Binding of an antibody Fv to an actinomycete carrier domain-containing protein

The starting design is an antibody Fv whose heavy chain (HC) and light chain (LC) sit over a short loop and the neighboring helices of a carrier domain-containing protein from Actinomycetes. All structures and binding effects described here come from computational prediction, not from experiment. Numbering is sequential along each chain.

Target: MTDVGVPGRGELARIIREAVSDVLGTDPEEIEETTDLRAEFRIDSLELMDIGARLETALRVALPVSDLTEAVTVGEAIDLVLSRLERPA

Starting design: VH: EVQLLESGGGLVQPGGSLRLSCAASGFTFSSSFMAWVRQAPGKGLEWVSRIDFKTLWTHYADSVKGRFTISRDNSKNTLYLQMNSLRAEDTAVYYCAGERKTRVLEGGGSGYSVIEHWGQGTLVTVSS VL: DIQMTQSPSSLSASVGDRVTITCRASQSVGDRLAWYQQKPGKAPKLLIYKASTLYTGVPSRFSGSGSGTEFSLTISGLQPDDFATYYCQQDLRVPPTFGQGTKVEIK

The two are predicted to dock like this:
């Protein structure tokens, strides 16, 4: 059984950076909260689905691609995921 | 057999407009990333634009941003490039390009894109 | 933009030769590097993706290597069909830039 309590923002940021860097094949340190993945990296819907699936597994939360496309920066994505973890259903 | 057939090229004056079309067959167009790549006479390849099949996100080279618009019609298996405010430096052969994810080529989930399929190109000449 | 610089710009070689073309990226692109072949008057064709993986149907005399900022394409035992221009392309960052090309000519 995994603990499904809400991680702190710092831990969530680490989890998200690792998921993004693994999918893109880049160093996690190249991913900052101000990073605009769409503008800076050649990220697409299949990569967003893979990132979403990795986060869904790690965090036990639903993250459809349509939600992830609303975030412009990594920081916005962190806030989006955090809000999904805090919402009752 | 995969085919990408470009059309709409021709001679146009600076400041003019052209619309390129690319008719696709032999693969599932509605689940493919599509792009335009151009090549000025005697020069190398230059990426122009790309469109996602699901989010419909578009990306453009800085040299064409604000002047060119990529679009797709999945019901017609057709890719488009609307080119406005044309300049002499836009003179090139324009290739329609079909992208495949590297993990799809090897099996599995996502990966980065490569241009697996190329059309034969259509020539756009921008000249006074 | 990530600049992709190929060396040499052109080379002359004989059938049977081993030739090596290099591609240097101005910043790391990991393994997101592809090689394309283009013959005069024709569209390019994909040869190698993910730096070193041969695309289906490409002869095994072609090989790719490298990661990060330095990559190479090697043709072992050059054939008449291999006289063409070769381009590298990175696909990590927008825009996904091509190298300027390397023309391989018959000696």
């Amino acid at each position: 059984m995994t603990d499904v309590g809400v991680p702190g923002r710092g831990e969530l940021a680490r989890i998200i950076r690792e998921a993004v860097s693994d999918v893109l094949g880049t160093d996690p340190e190249e991913i900052e909260e101000t990073t605009d993945l769409r503008a800076e990296f050649r990220i697409d819907s299949l990569e967003l689905m893979d990132i979403g699936a990795r986060l869904e597994t790690a965090l036990r939360v639903a993250l459809p691609v349509s939600d992830l496309t609303e975030a412009v920066t990594v920081g916005e994505a962190i806030d989006l995921v955090l809000s999904r973890l805090e919402r009752p259903a | 057999e995969v085919q990408l057939l470009e059309s709409g090229g021709g001679l146009v004056q600076p400041g003019g407009s052209l619309r390129l079309s690319c008719a696709a067959s032999g693969f599932t167009f509605s689940s493919s990333f599509m792009a335009w790549v151009r090549q000025a006479p005697g020069k190398g390849l230059e990426w122009v634009s790309r469109i996602d099949f699901k989010t419909l996100w578009t990306h453009y080279a800085d040299s064409v941003k604000g002047r060119f618009t990529i679009s797709r019609d999945n019901s017609k298996n057709t890719l488009y490039l609307q080119m406005n405010s044309l300049r002499a430096e836009d003179t090139a052969v324009y290739y329609c390009a079909g992208e495949r994810k590297t993990r799809v080529l090897e099996g599995g989930g996502s990966g980065y894109s490569v241009i697996e399929h190329w059309g034969q190109g259509t020539l756009v000449t921008v000249s006074s | 933009d990530i600049q992709m610089t190929q060396s040499p710009s052109s080379l002359s070689a004989s059938v049977g030769d081993r030739v090596t073309i290099t591609c240097r990226a101005s910043q790391s692109v990991g393994d997101r590097l592809a090689w394309y072949q283009q013959k005069p008057g024709k569209a390019p064709k994909l040869l190698i993706y993910k730096a070193s993986t041969l695309y289906t149907g490409v002869p095994s005399r072609f090989s790719g290597s490298g990661s990060g900022t330095e990559f190479s394409l090697t043709i072992s035992g050059l054939q008449p069909d291999d006289f063409a221009t070769y381009y590298c392309q990175q696909d990590l960052r927008v825009p996904p830039t091509f190298g300027q090309g390397t023309k391989v000519e018959i000696k």

In the target loop, Arg42 forms salt bridges with HC Glu99 and LC Asp91, while Asp44 pairs with HC Arg50 and Lys101. The HC also covers target Ser45 and Leu46, and the LC lies against target Leu24, Glu40 and Phe41. This design is the first parent.

The first variant combines HC Asp52 to Val, HC Ser113 to Gly and LC Val94 to Ile, and is predicted to bind more weakly. No reliable pose emerges. Valine cannot make the hydrogen bonds that HC Asp52 forms with target Ser45, although the other edits may share the blame.

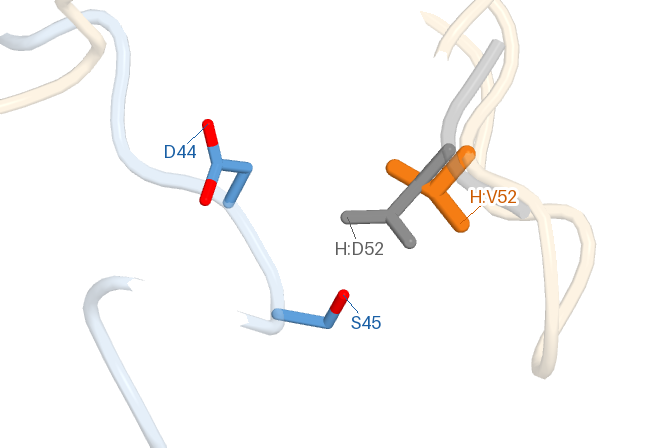
HC Asp52 to Val beside target Asp44 and Ser45, with the old side chain gray, the new one orange and the target blue. The close-ups each come from a single predicted structure, whose polar contacts are dashed; only those that persist from model to model count as bonds in the text.

Changing HC Lys54 to Leu and HC Gly109 to Arg is predicted to strengthen binding. Leucine rests against target Ser45 as lysine did, HC 109 makes no lasting contact in either form, and LC Val94 gains contact with target Phe41. An uncharged side chain may suit HC 54 better, but neither edit is isolated. This variant becomes the parent.

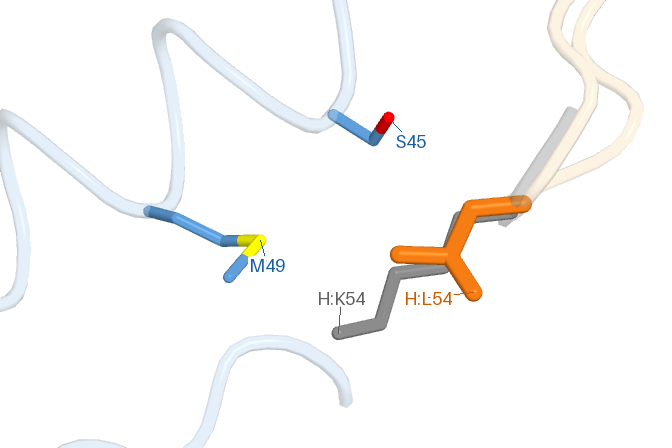
HC Lys54 to Leu, with target Ser45 and Met49.

With HC Gly111 to Asp and LC Asp91 to Met, the Fv is predicted to bind more weakly. Its placement is uncertain, but methionine cannot keep the salt bridge to target Arg42, and the new aspartate might repel target Glu47, which the glycine grazes.

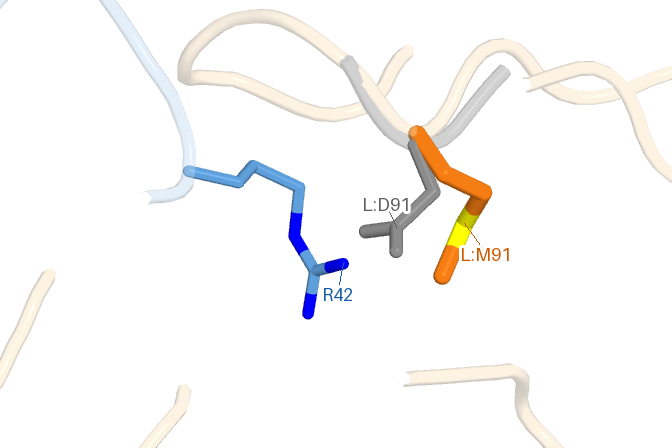
LC Asp91 to Met, with target Arg42.

Together, HC Phe33 to Glu, HC Gly108 to Ile and LC Leu92 to Tyr are predicted to weaken binding. No dependable structure results. Glutamate would replace a ring lying on target Asp44 and Leu46 with a negative charge, while tyrosine may crowd the leucine's site on target Leu24, Thr26 and Phe41.

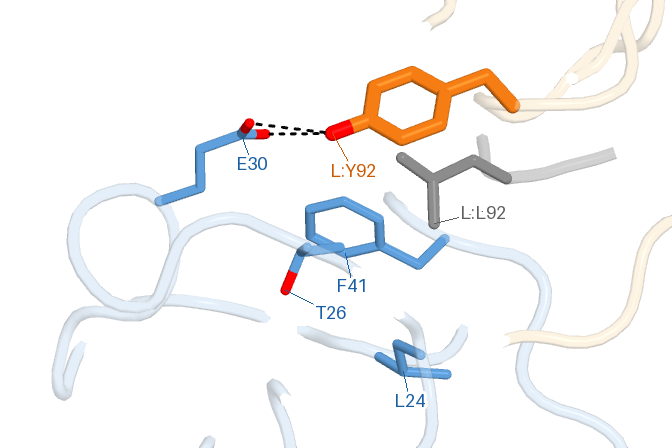
LC Leu92 to Tyr, with target Leu24, Thr26, Glu30 and Phe41.

A variant carrying HC Asp52 to Tyr and LC Arg32 to Gln is predicted to bind far more weakly. The pose is unresolved. The edits remove both the carboxylate that holds target Ser45 and the charge that pairs with target Glu47, and either loss could matter.

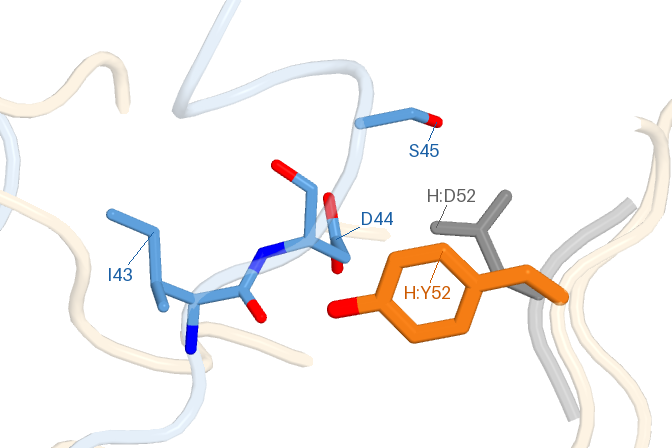
HC Asp52 to Tyr, with target Ile43, Asp44 and Ser45.

HC Glu106 to Val leaves predicted binding about the same. Neither residue steadily touches the target. The salt bridge from HC Arg103 to target Asp50 disappears, suggesting that it is dispensable. The parent is retained.

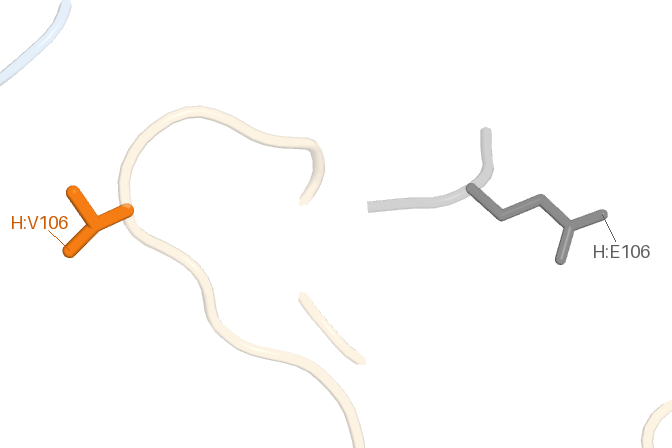
HC Glu106 to Val.

The combination of HC Phe53 to Val, LC Leu92 to Asn and LC Arg93 to Leu is predicted to weaken binding. Without a trustworthy pose, the parent offers the only clues. The edits reduce nonpolar surface facing target Leu46, Leu24 and Phe41, and remove the arginine that bridges target Glu30 and Glu40.

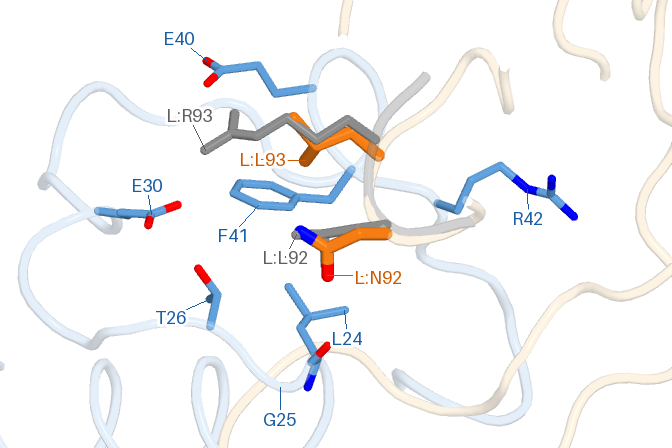
LC Leu92 to Asn and Arg93 to Leu, with target Leu24, Glu30, Glu40 and Phe41.

With HC Ser110 to Asn and HC Ile115 to Arg, the Fv is predicted to bind more tightly. Asparagine stays against target Asp50 but loses serine's hydrogen bond, and the arginine approaches the like-charged target Arg42, so these contacts do not explain the gain. It may be indirect: LC Arg32 now hydrogen-bonds to the backbone of target Arg42, and LC Val94 settles against target Glu40. Both edits are carried forward.

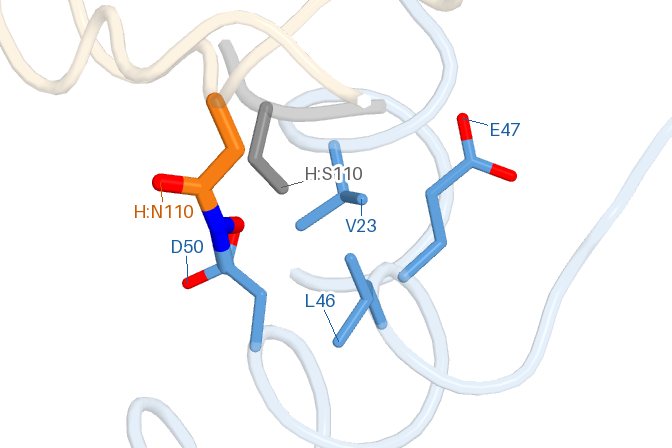
HC Ser110 to Asn, with target Val23, Leu46, Glu47 and Asp50.

HC Ser113 to Ile is predicted to weaken binding greatly. Serine only brushes target Arg42 and Asp44, and isoleucine makes no stable contact, yet target Arg42 loses interactions with HC Arg50, HC Glu99 and LC Arg32. The larger, branched side chain probably disturbs the residues gathered around it.

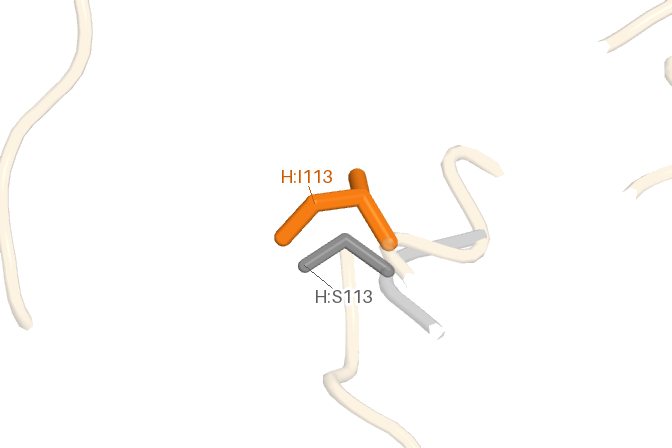
HC Ser113 to Ile.

Shortening LC Leu92 to Val gives a variant predicted to bind much more weakly. Leucine lies against target Leu24 and Phe41 and makes a backbone hydrogen bond with target Arg42. Valine keeps only a glancing contact with Phe41, and LC Arg32 loses its links to target Arg42 and Glu47. This nonpolar patch appears to need leucine's reach.

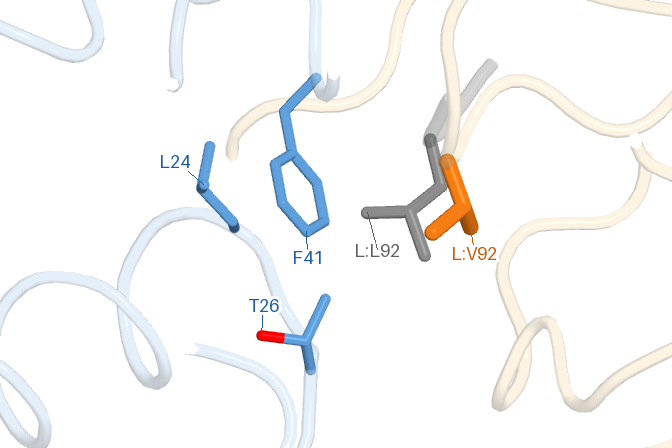
LC Leu92 to Val, with target Leu24, Thr26 and Phe41.

HC Trp57 to Lys is predicted to weaken binding sharply. Tryptophan spans target Arg38, Leu48 and Thr69, whereas lysine scarcely reaches target Arg42 and the Fv sits differently. A flexible, charged chain seems a poor substitute for the broad ring.

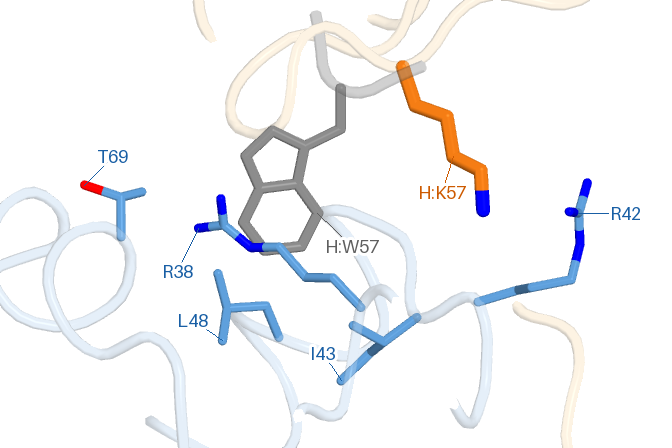
HC Trp57 to Lys, with target Arg38, Arg42, Leu48 and Thr69.

With HC Asp52 to Phe alone, the Fv is predicted to bind far more weakly. It cannot be placed with confidence. Aspartate hydrogen-bonds to both the side chain and backbone of target Ser45, at the start of a helix, where a negative charge is generally favorable. Phenylalanine adds bulk and offers neither bond, which likely explains the loss.

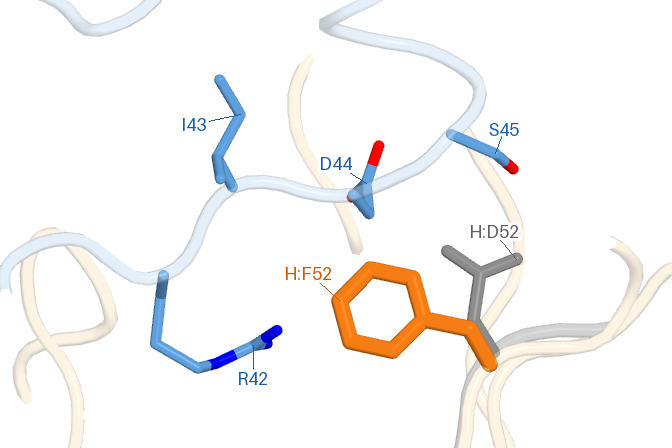
HC Asp52 to Phe, with target Arg42, Ile43, Asp44 and Ser45.

Combining HC Leu54 to Ser, HC Trp57 to Thr and LC Arg32 to Leu is predicted to weaken binding severely. No clear pose forms. Losing the tryptophan is a plausible cause, given the lysine variant, but reduced packing on target Ser45 and the missing salt bridge to target Glu47 may contribute.

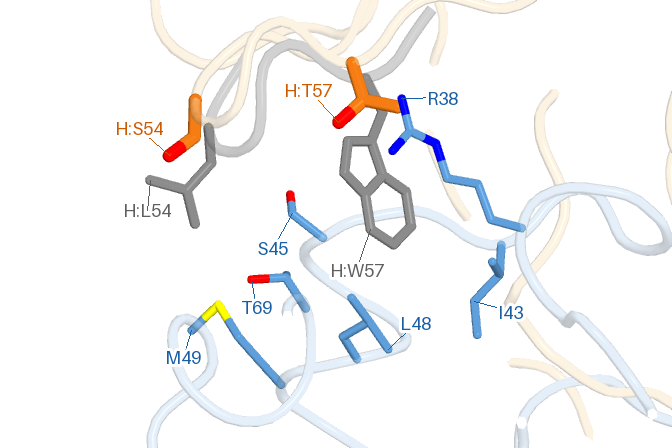
HC Trp57 to Thr and Leu54 to Ser, with target Arg38, Ser45, Leu48 and Thr69.

A variant with HC Lys101 to Arg, HC Glu116 to Asp and LC Asp31 to Lys is predicted to bind more tightly. Arginine keeps contact with target Leu46 but lacks lysine's salt bridges to target Asp44 and Glu47, and the other edited positions have no persistent target partner. Elsewhere, LC Asp91 gains a backbone hydrogen bond to target Arg42, while HC Glu99 loses its bridge to that residue. These mixed changes leave the gain unexplained. The variant becomes the parent.

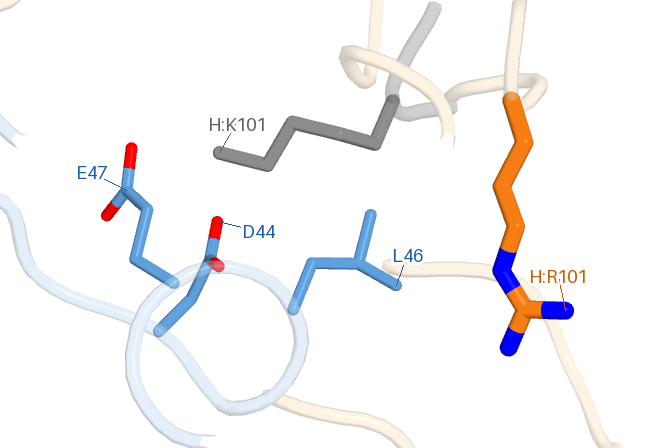
HC Lys101 to Arg, with target Asp44, Leu46 and Glu47.

HC Asp52 to Pro with HC Thr58 to Asp is predicted to weaken binding greatly. The structure is too uncertain to read. The threonine only skims target Arg38, so losing the hydrogen bonds to target Ser45 is the likelier cause, perhaps compounded by proline distorting the loop.

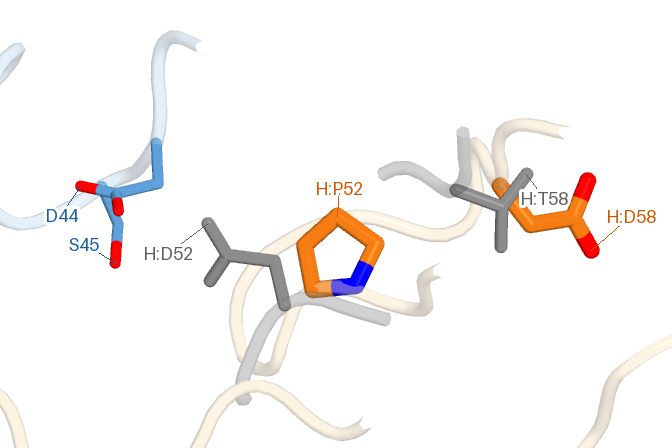
HC Asp52 to Pro and Thr58 to Asp, with target Asp44 and Ser45.

Changing HC Phe33 to Tyr is predicted to weaken binding. Tyrosine keeps the contacts with target Asp44 and Leu46 and even adds hydrogen bonds to Asp44 and the backbone of target Ser45 and Leu46. HC Arg50, however, no longer packs against Asp44. The added bonds may not repay the cost of burying a hydroxyl.

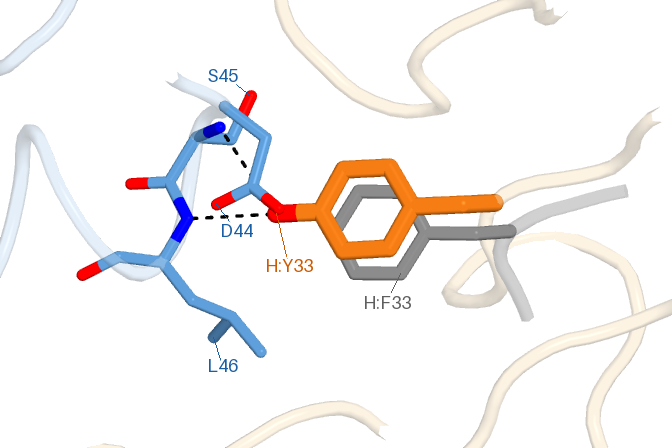
HC Phe33 to Tyr, with target Asp44, Ser45 and Leu46.

Predicted binding is essentially unchanged by HC Leu56 to Gly with HC Arg101 to Lys. Lysine restores the salt bridge to target Asp44 and still touches target Leu46, while HC 56 has no regular target contact. Either basic residue appears workable at HC 101. The parent stays as it is.

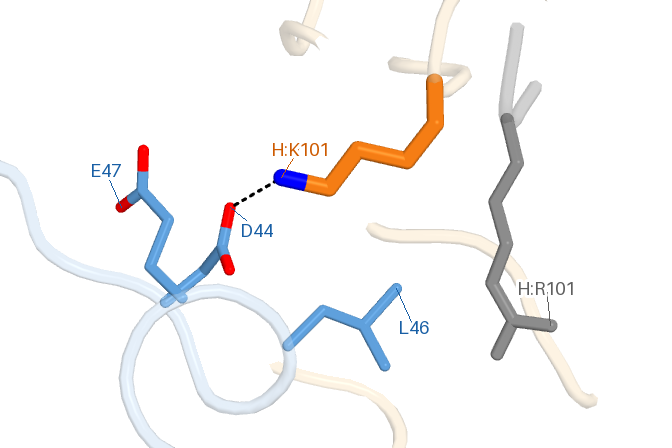
HC Arg101 to Lys, with target Asp44, Leu46 and Glu47.

HC Arg100 to Glu is predicted to strengthen binding. Neither residue consistently meets the target, but HC Phe53 and Thr55 regain contact with target Leu46 and Ser45, respectively. The charge reversal may act indirectly, by adjusting an arginine-rich binder loop. The edit is kept.

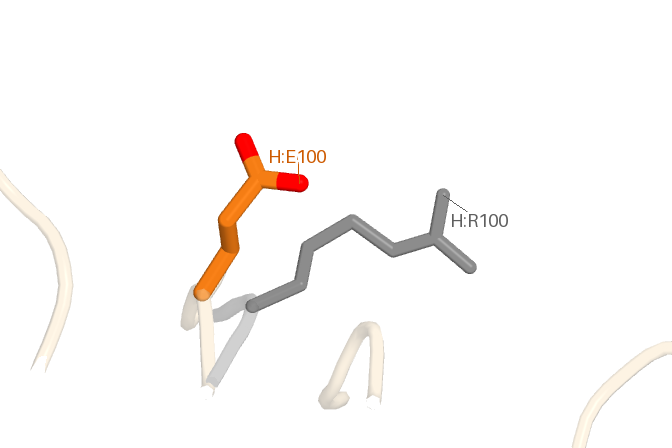
HC Arg100 to Glu.

The best design overall carries HC Leu54, Glu100, Arg101, Arg109, Asn110, Arg115 and Asp116, together with LC Lys31. It is predicted to bind far more tightly than the starting design, through a confidently modelled interface.

Final design: VH: EVQLLESGGGLVQPGGSLRLSCAASGFTFSSSFMAWVRQAPGKGLEWVSRIDFLTLWTHYADSVKGRFTISRDNSKNTLYLQMNSLRAEDTAVYYCAGEERTRVLEGGRNGYSVRDHWGQGTLVTVSS VL: DIQMTQSPSSLSASVGDRVTITCRASQSVGKRLAWYQQKPGKAPKLLIYKASTLYTGVPSRFSGSGSGTEFSLTISGLQPDDFATYYCQQDLRVPPTFGQGTKVEIK

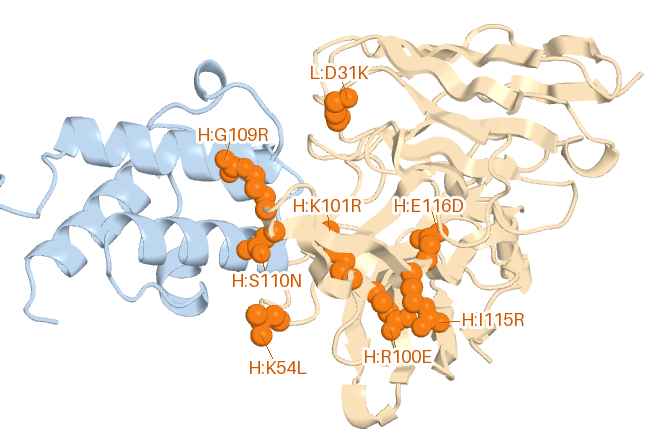
The final complex, with the target pale blue, the binder pale orange and side chains that differ from the start as orange spheres.

The predictions favor a binder that surrounds target Glu40 through Leu46. Single edits give the firmest support to Asp at HC 52 for hydrogen bonding to target Ser45, Trp at HC 57 across target Arg38, Leu48 and Thr69, and Leu at LC 92 against target Leu24 and Phe41. They also favor Phe over Tyr at HC 33 and Ser over Ile at HC 113. Complementary charges complete the interface, though their roles are not isolated: LC Asp91 faces target Arg42, basic residues at HC 50 and 101 face target Asp44, LC Arg32 faces target Glu47, and LC Arg93 faces target Glu30 and Glu40. The predictions favor keeping this core and editing around it, while avoiding smaller packing residues, added bulk near target Arg42, and the assumption that extra hydrogen bonds mean tighter binding.